# Shaping a nanobody against an XRE family regulator

The target was a bacterial transcriptional regulator of the XRE family, possibly a single domain of a longer protein.

Target sequence: MVNERTKVNYKPLWKILIDRDMSKAQIREEASIARSTVFKMVNNEYVAMDVLVRICMAFGCGMDDIVEIERQ

Starting nanobody (VHH): QVQLQESGGGLVQAGGSLRLSCAASAATISSYNMGWYRQAPGKERAAAAAALKSGIIWAADSVKGRFTISRDNAKNTVYLQMNSLKPEDTAVYYCAAVNRRSGGRKYWGQGTQVTVSS

In silico complex, binder last:
Amino acid sequence: MVNERTKVNYKPLWKILIDRDMSKAQIREEASIARSTVFKMVNNEYVAMDVLVRICMAFGCGMDDIVEIERQ
Amino acid sequence: QVQLQESGGGLVQAGGSLRLSCAASAATISSYNMGWYRQAPGKERAAAAAALKSGIIWAADSVKGRFTISRDNAKNTVYLQMNSLKPEDTAVYYCAAVNRRSGGRKYWGQGTQVTVSS
């Protein structure tokens, strides 16, 4: 199998933070997520679904506003 | 602008069940991320369950497998089915709605008290 996992990135989330002049520390506090989880997101790793849901509730947005699934 | 009214709280023995309802008015819930939050005595309000506009359902680890959030868009109502209740579930339960127009600000109901006796 050539492709074992679908890649993701969190560029949409980082754009929201830039547009709102928010730091990663502020989203960690607002969404109650660990610093290590944010580092995983910076490195485009998968994170738990509950992290993504809490961010969606913090911003009133959908998953497509936070994470992008990369195509082949 | 959406208005929310919770109901269904009360006193129940440990191991029992309750179903909370959140009736919405002045707007349809179909365009909102909906959630149930709870605030136990001396603690901060915390998310217990969410039903995103997309249909994604989530529950916090402390209630996973016991609480189920659902929506009925035709009745403009969100439910929280709470099974296998424990004394630590005692809290005021709040329904919340949020969408992009609010800039992340949540619209809250008045809250409904749930008390679980051992």
């Amino acid at each position: 199998m050539v492709n074992e996992r679908t890649k993701v990135n969190y560029k949409p989330l980082w754009k929201i933070l830039i547009d709102r002049d928010m730091s990663k520390a502020q989203i960690r506090e607002e969404a109650s997520i660990a610093r290590s989880t944010v580092f995983k997101m910076v490195n485009n790793e998968y994170v738990a679904m509950d992290v993504l849901v809490r961010i969606c509730m913090a911003f009133g947005c959908g998953m497509d506003d936070i994470v992008e699934i990369e195509r082949q | 602008q959406v208005q929310l009214q919770e109901s269904g709280g009360g006193l129940v023995q440990a191991g029992g069940s309750l179903r909370l309802s959140c009736a919405a008015s002045a707007a349809t819930i179909s365009s909102y991320n909906m959630g149930w939050y709870r605030q136990a005595p001396g603690k901060e309000r915390a998310a217990a369950a969410a039903a995103l506009k997309s249909g994604i359902i989530w529950a916090a680890d402390s209630v996973k497998g016991r609480f189920t959030i659902s929506r009925d868009n035709a009745k403009n109502t969100v439910y929280l089915q709470m099974n296998s209740l424990k004394p630590e579930d005692t809290a005021v339960y709040y329904c919340a709605a949020v969408n992009r127009r609010s800039g992340g600000r949540k619209y809250w109901g008045q809250g409904t008290q749930v008390t679980v006796s051992s």

Residues are numbered sequentially along each chain, without an antibody numbering scheme. The site centred on a target helix bearing V53, C56 and M57, and continued through a loop at G60 and C61 to M63 and D65. All structures and outcomes here came from computation, and none was measured in an experiment.

Each mutant was built on the working design, the best so far, and compared with it. Mutated positions always belong to the nanobody.

## CDR2 and CDR3 around the site

The first mutant combined I56L and N99S. In CDR2, I56 had rested against target M63, while N99 in CDR3 only grazed target F59 and G60. The pair was a better predicted binder and became the working design. L56 and S99 kept the same partners, and nanobody N33 gained packing against target G60. A subtle improvement in fit was plausible, but neither mutation could be credited alone.

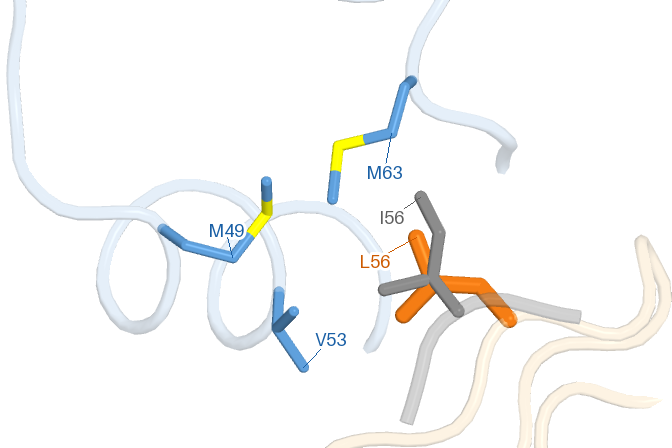
I56L beside target M49, V53 and M63, with the old side chain gray, the new one orange and target residues blue. In every panel, a dashed line is a polar contact in that particular model; the discussion ignores those that don't recur across predictions.

Next came A50V and G104R. A50 in CDR2 had packed against target M57, and G104 in CDR3 had brushed target R20, A58 and F59. Predicted binding was essentially unchanged, so neither was kept. V50 reached target V53 as well as M57. R104 lay against target M22, E30 and F59 and formed a salt bridge with E30, but also approached the positive R20, which may have offset the gains.

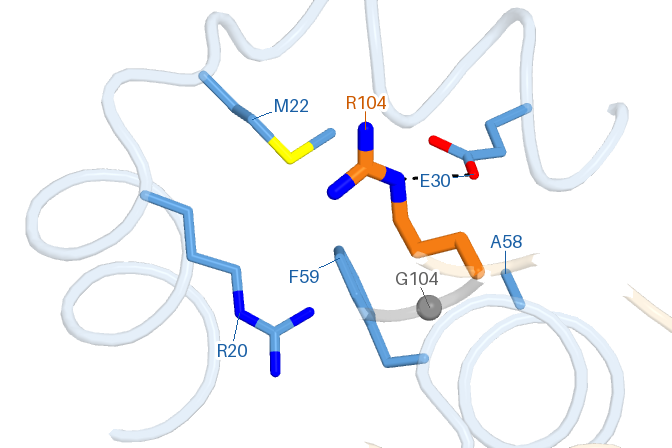
G104R with target R20, M22, E30, A58 and F59.

M34L altered a CDR1 residue that scarcely met target M57. Its companion, K106F, replaced a CDR3 lysine that packed on M57 and formed a salt bridge with target E30. This mutant underperformed in silico and could not be placed reliably on the target. Phenylalanine cannot pair with a carboxylate, although changing M34, which usually faces the nanobody core, could also have mattered.

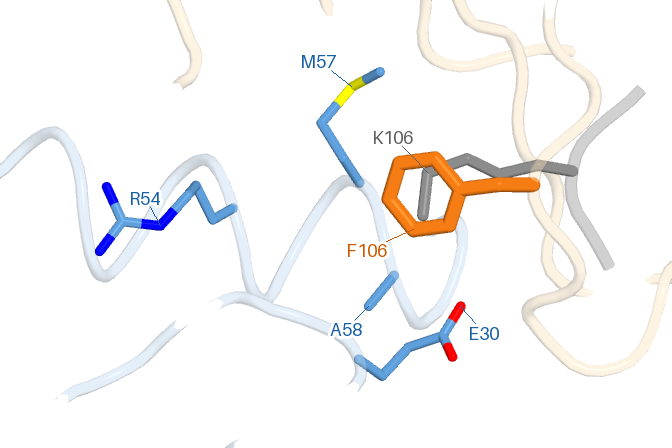
K106F with target E30, R54, M57 and A58.

S99D and R100L changed neighbours in CDR3. S99 had lain at the fringe of target F59 and G60. R100, though close to target R20, had made a salt bridge with target D65 and a backbone-to-backbone hydrogen bond with G60. The mutant was expected to be a much weaker binder, and its position was uncertain. Removing the positive charge and adding a negative one next door probably made the loop a poor match for D65.

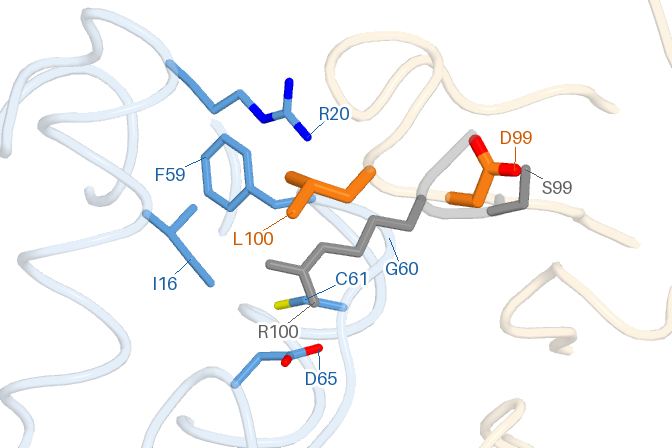
R100L and S99D with target I16, R20, F59, G60, C61 and D65.

## The surfaces around target F59 and M57

Another mutant carried S54D, G103F and G104R. S54 in CDR2 had no persistent partner, G103 hydrogen-bonded through its backbone to target R20, and G104 skimmed target R20, A58 and F59. The combination outperformed the working design in silico and replaced it.

D54 hydrogen-bonded to the backbone of target M63, and F103 settled against target R20, M22 and F59. R104 packed on target M22, E30 and F59, paired with the charge of E30 and made a backbone hydrogen bond to A58. Nanobody K53 also met target C61, while N33 left G60. The two large side chains probably covered surface that glycine had left bare. Since G104R had brought no net gain alongside A50V, its new companions likely mattered.

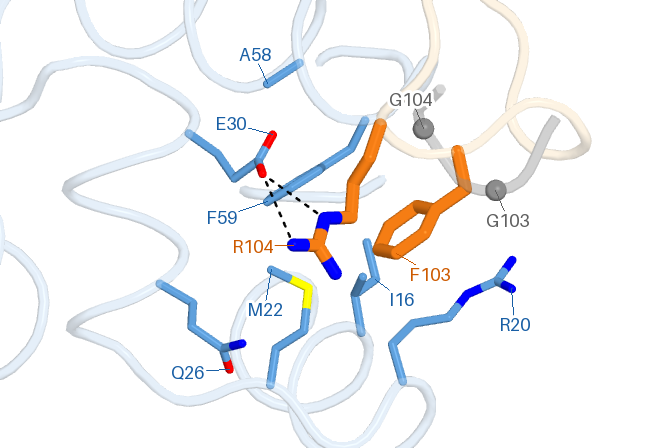
G103F and G104R with target I16, R20, M22, Q26, E30, A58 and F59.

A96F stood alone, at the base of CDR3, where alanine had made no lasting target contact. It was predicted to bind better and was carried forward. F96 packed against target M57, which nanobody Y37 ceased to touch. Nanobody N33 regained target G60, and R100 and K106 gained hydrogen bonds with target R20 and A58 respectively, while R104 lost packing on M22 and E30. The gain belonged to this one mutation, probably because a broad ring suited the flexible, nonpolar methionine.

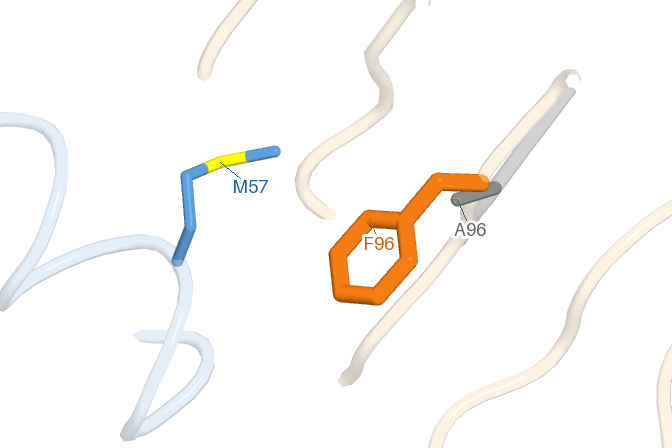
A96F beside target M57.

A50V then returned with K106Q. A50 still touched target M57, while K106 now packed on target A58 and hydrogen-bonded to its backbone. The result was a far poorer predicted binder, and it was set aside. V50 again spanned target V53 and M57, and nanobody R104 paired with E30, but Q106 had no stable partner. Valine had been tolerated earlier, so suspicion fell on losing the lysine, whose charge could suit an exposed carbonyl at the end of a helix.

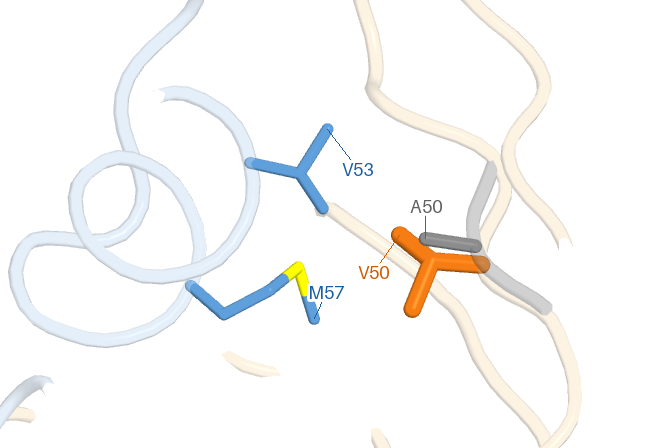
A50V beside target V53 and M57.

## The target loop and its flanks

G35N was paired with R100Y. G35 in CDR1 had only marginal contact with target M57, whereas R100 bonded to target R20, G60 and D65. Predicted binding was much worse, with no dependable placement. Tyrosine could not reproduce the salt bridge to D65, and asparagine may have crowded the space beside M57.

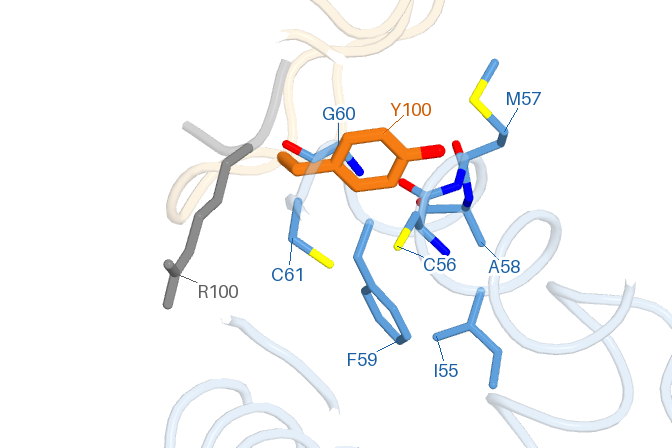
R100Y, with the mutant laid onto the earlier design's pose, near target C56, M57, F59, G60 and C61.

R100Y was also tried with K106T, altering both the arginine that reached target D65 and the lysine that held target A58. This mutant, too, underperformed badly in silico and lacked a trustworthy pose. Two positive anchors had probably been lost together, so their separate costs remained unknown.

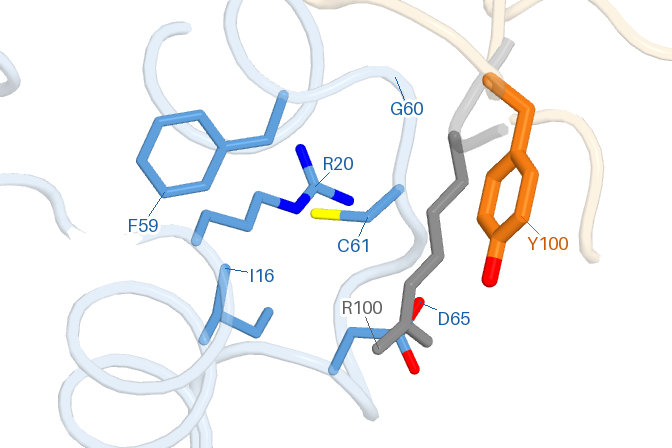
R100Y with target I16, R20, F59, G60, C61 and D65.

A50F and F103I followed. A50 had sat against target M57, and F103 against target R20, M22 and F59. The pair was expected to be a far weaker binder, and no convincing complex emerged. A ring at 50 may have competed for room with nanobody F96, while branched isoleucine may have covered the F59 patch less well than a flat ring.

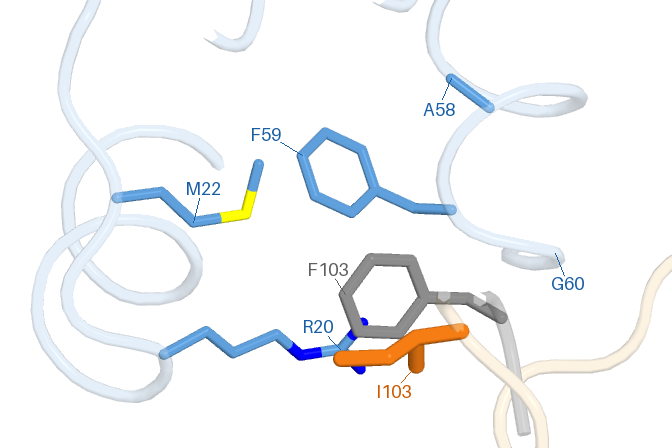
F103I with target R20, M22, A58, F59 and G60.

N33D, V98H and R104D spanned CDR1 and CDR3. N33 had hydrogen-bonded to the backbone of target C56 and C61 and, like V98, packed on M57 and G60. R104 only lightly touched target R20 and M22 in this model. The mutant was predicted to bind much worse, and its binding mode was unresolved. Aspartate lacks asparagine's donor group, histidine is bulkier and more polar than valine, and D104 might repel target E30. Any of these could have contributed.

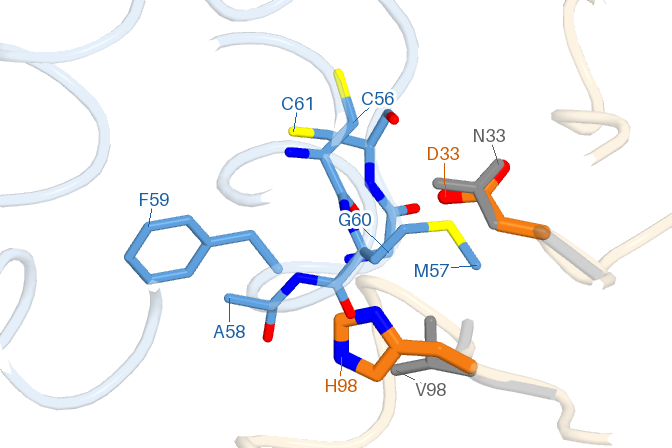
N33D and V98H, with the mutant laid onto the earlier design's pose, near target C56, M57, G60 and C61.

A50Y, F103Y and K106W put large aromatics at positions that had touched target M57, the patch around F59, and A58, respectively. This was a much poorer predicted binder that could not be positioned with confidence. Crowding at 50 and loss of the lysine would fit the earlier mutants, leaving the effect of the hydroxyl at 103 unclear.

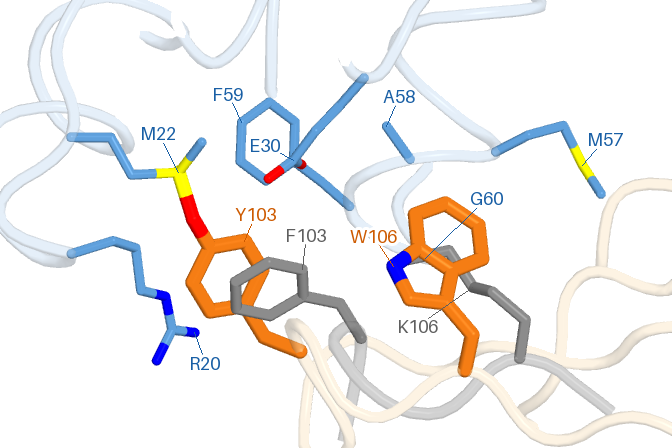
F103Y and K106W with target R20, M22, E30, M57, A58, F59 and G60.

## CDR2 along the target helix and loop

K53Y, W58T and F103S were made together. K53 had touched target C61 and hydrogen-bonded to the backbone of G60. W58 had covered target D50 and V53, and F103 target R20, M22 and F59. In silico, the mutant underperformed by a wide margin.

Y53 packed on target C61 and G62 and hydrogen-bonded to G62 and D65. However, T58 retained only V53, S103 lost hold of the target, and nanobody R100 lost its bonds to R20 and D65. The tyrosine's new bonds apparently could not make up for two missing rings and a salt bridge.

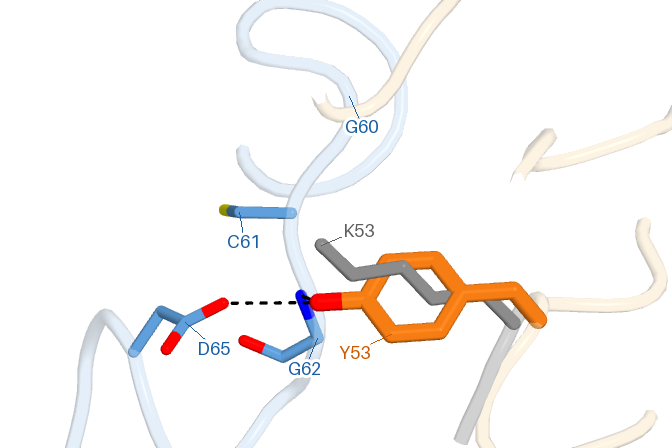
K53Y with target G60, C61, G62 and D65.

A50V was next combined with K53S, changing the alanine on target M57 and the lysine beside target G60 and C61. The pair was expected to be a stronger binder and became the working design. V50 touched both V53 and M57, while S53 made no lasting contact. Nanobody W58 extended to target M49. R100 packed on target C61 and hydrogen-bonded to the G60 backbone, moving away from R20, and N33 lost its packing on G60. Shortening residue 53 may have freed room for R100, although the two mutations were not separated.

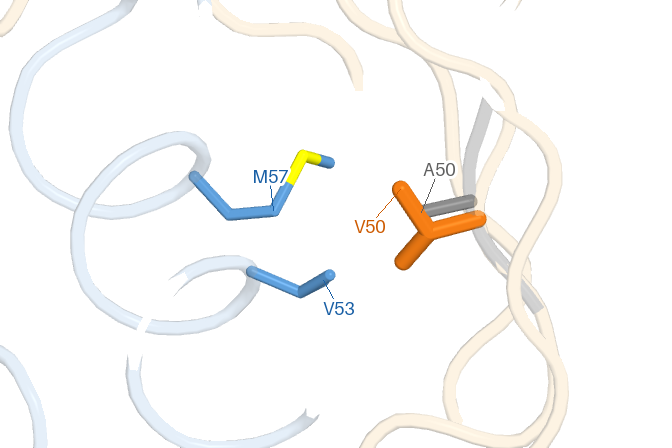
A50V against target V53 and M57.

V50A and F96A restored two starting alanines, removing the valine on target V53 and M57 and the ring on M57. Binding was predicted to be far worse. A50 hardly reached V53, A96 had no steady partner, and nanobody Y37 returned to M57. Nanobody F103 also lost contact with target I16, and R104 lost a backbone bond to F59. Together with the earlier gain from A96F, this suggested that enclosing M57 supported the wider interface.

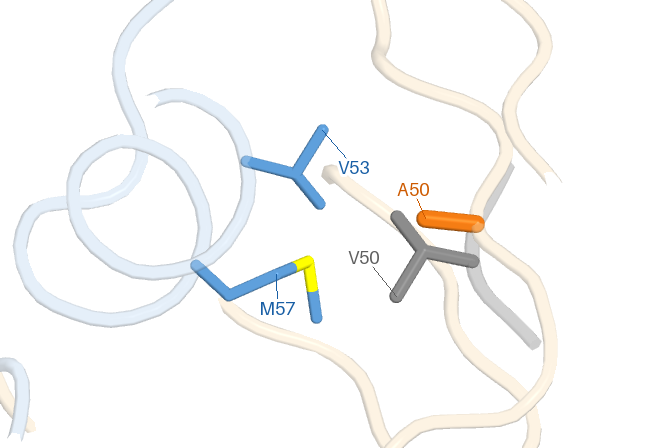
V50A beside target V53 and M57.

V50L and W58Y were chemically conservative mutations. V50 had packed on target V53 and M57, and W58 on target M49, D50 and V53. The mutant was expected to be a much weaker binder, with no reliable pose. Leucine may have been too long for its space, or tyrosine too small to replace the indole.

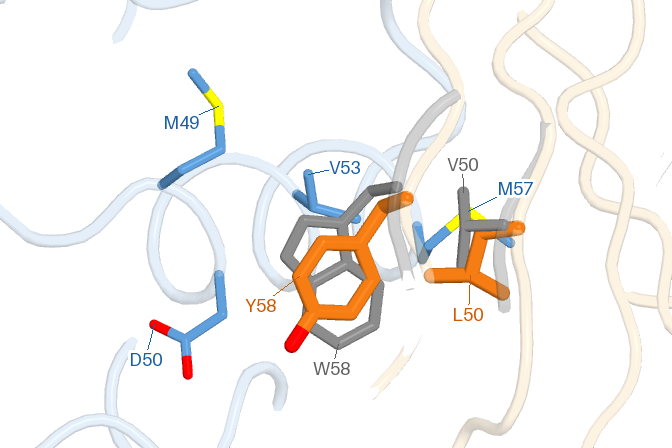
W58Y and V50L with target M49, D50, V53 and M57.

## CDR3 beside target D65

S99N restored an asparagine where serine had barely met target F59 and G60. With it, R100P replaced the arginine that lay along target G60 and C61 and paired with D65. The outcome was a far poorer predicted binder whose placement was doubtful. Asparagine had been compatible with the starting complex, so proline was the likelier cause: it has no charge or backbone NH and restricts the loop's shape.

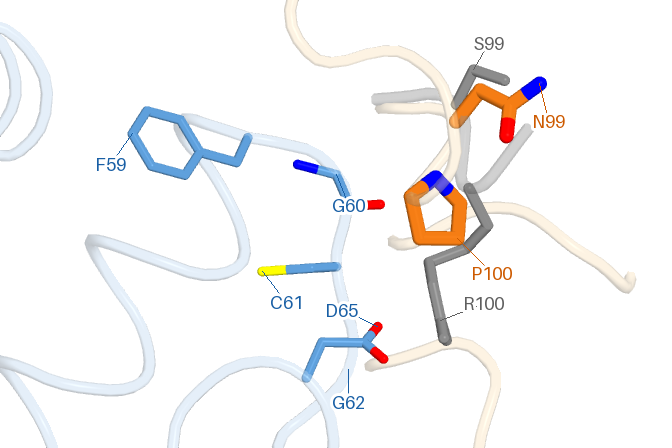
R100P and S99N, with the mutant laid onto the earlier design's pose, near target F59, G60, C61, G62 and D65.

## What the target asked of a binder

The best design overall carried A50V, K53S, S54D, I56L, A96F, N99S, G103F and G104R. It was predicted to bind far better than the start, with a confidently modelled interface.

Final sequence: QVQLQESGGGLVQAGGSLRLSCAASAATISSYNMGWYRQAPGKERAAAAVALSDGLIWAADSVKGRFTISRDNAKNTVYLQMNSLKPEDTAVYYCFAVSRRSFRRKYWGQGTQVTVSS

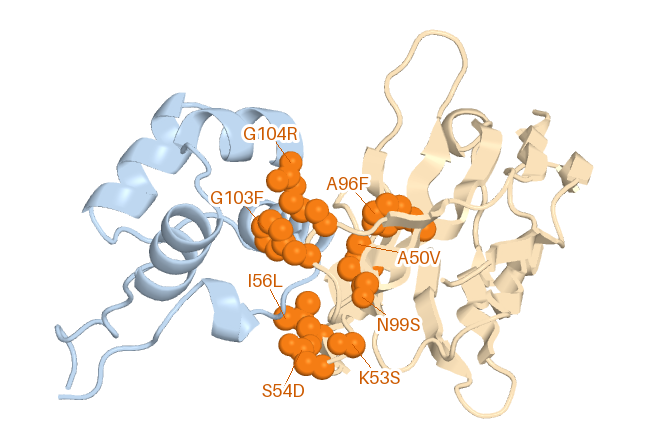
The final complex, with the target pale blue, the nanobody pale orange and side chains that differ from the start as orange spheres.

The predictions favored nonpolar packing around target M57, supplied by nanobody V50, V98 and F96, the only mutation tested alone. They also favored large rings on either flank, with W58 over target M49, D50 and V53, and F103 over target I16, R20, M22 and F59. Nanobody L52 covered target C56.

Around this core, the favored polar groups were nanobody N33 for the backbone of target C56 and C61, R100 for G60 and D65, R104 for E30 and F59, and K106 for the backbone of A58. A small serine sufficed at nanobody position 53.

The predictions argued against replacing R100 or K106, exceeding valine's size at 50, shrinking the rings at 58, 96 or 103, and adding acidic residues to CDR3. These warnings came from combined mutations, so the cost of each alone remained an inference.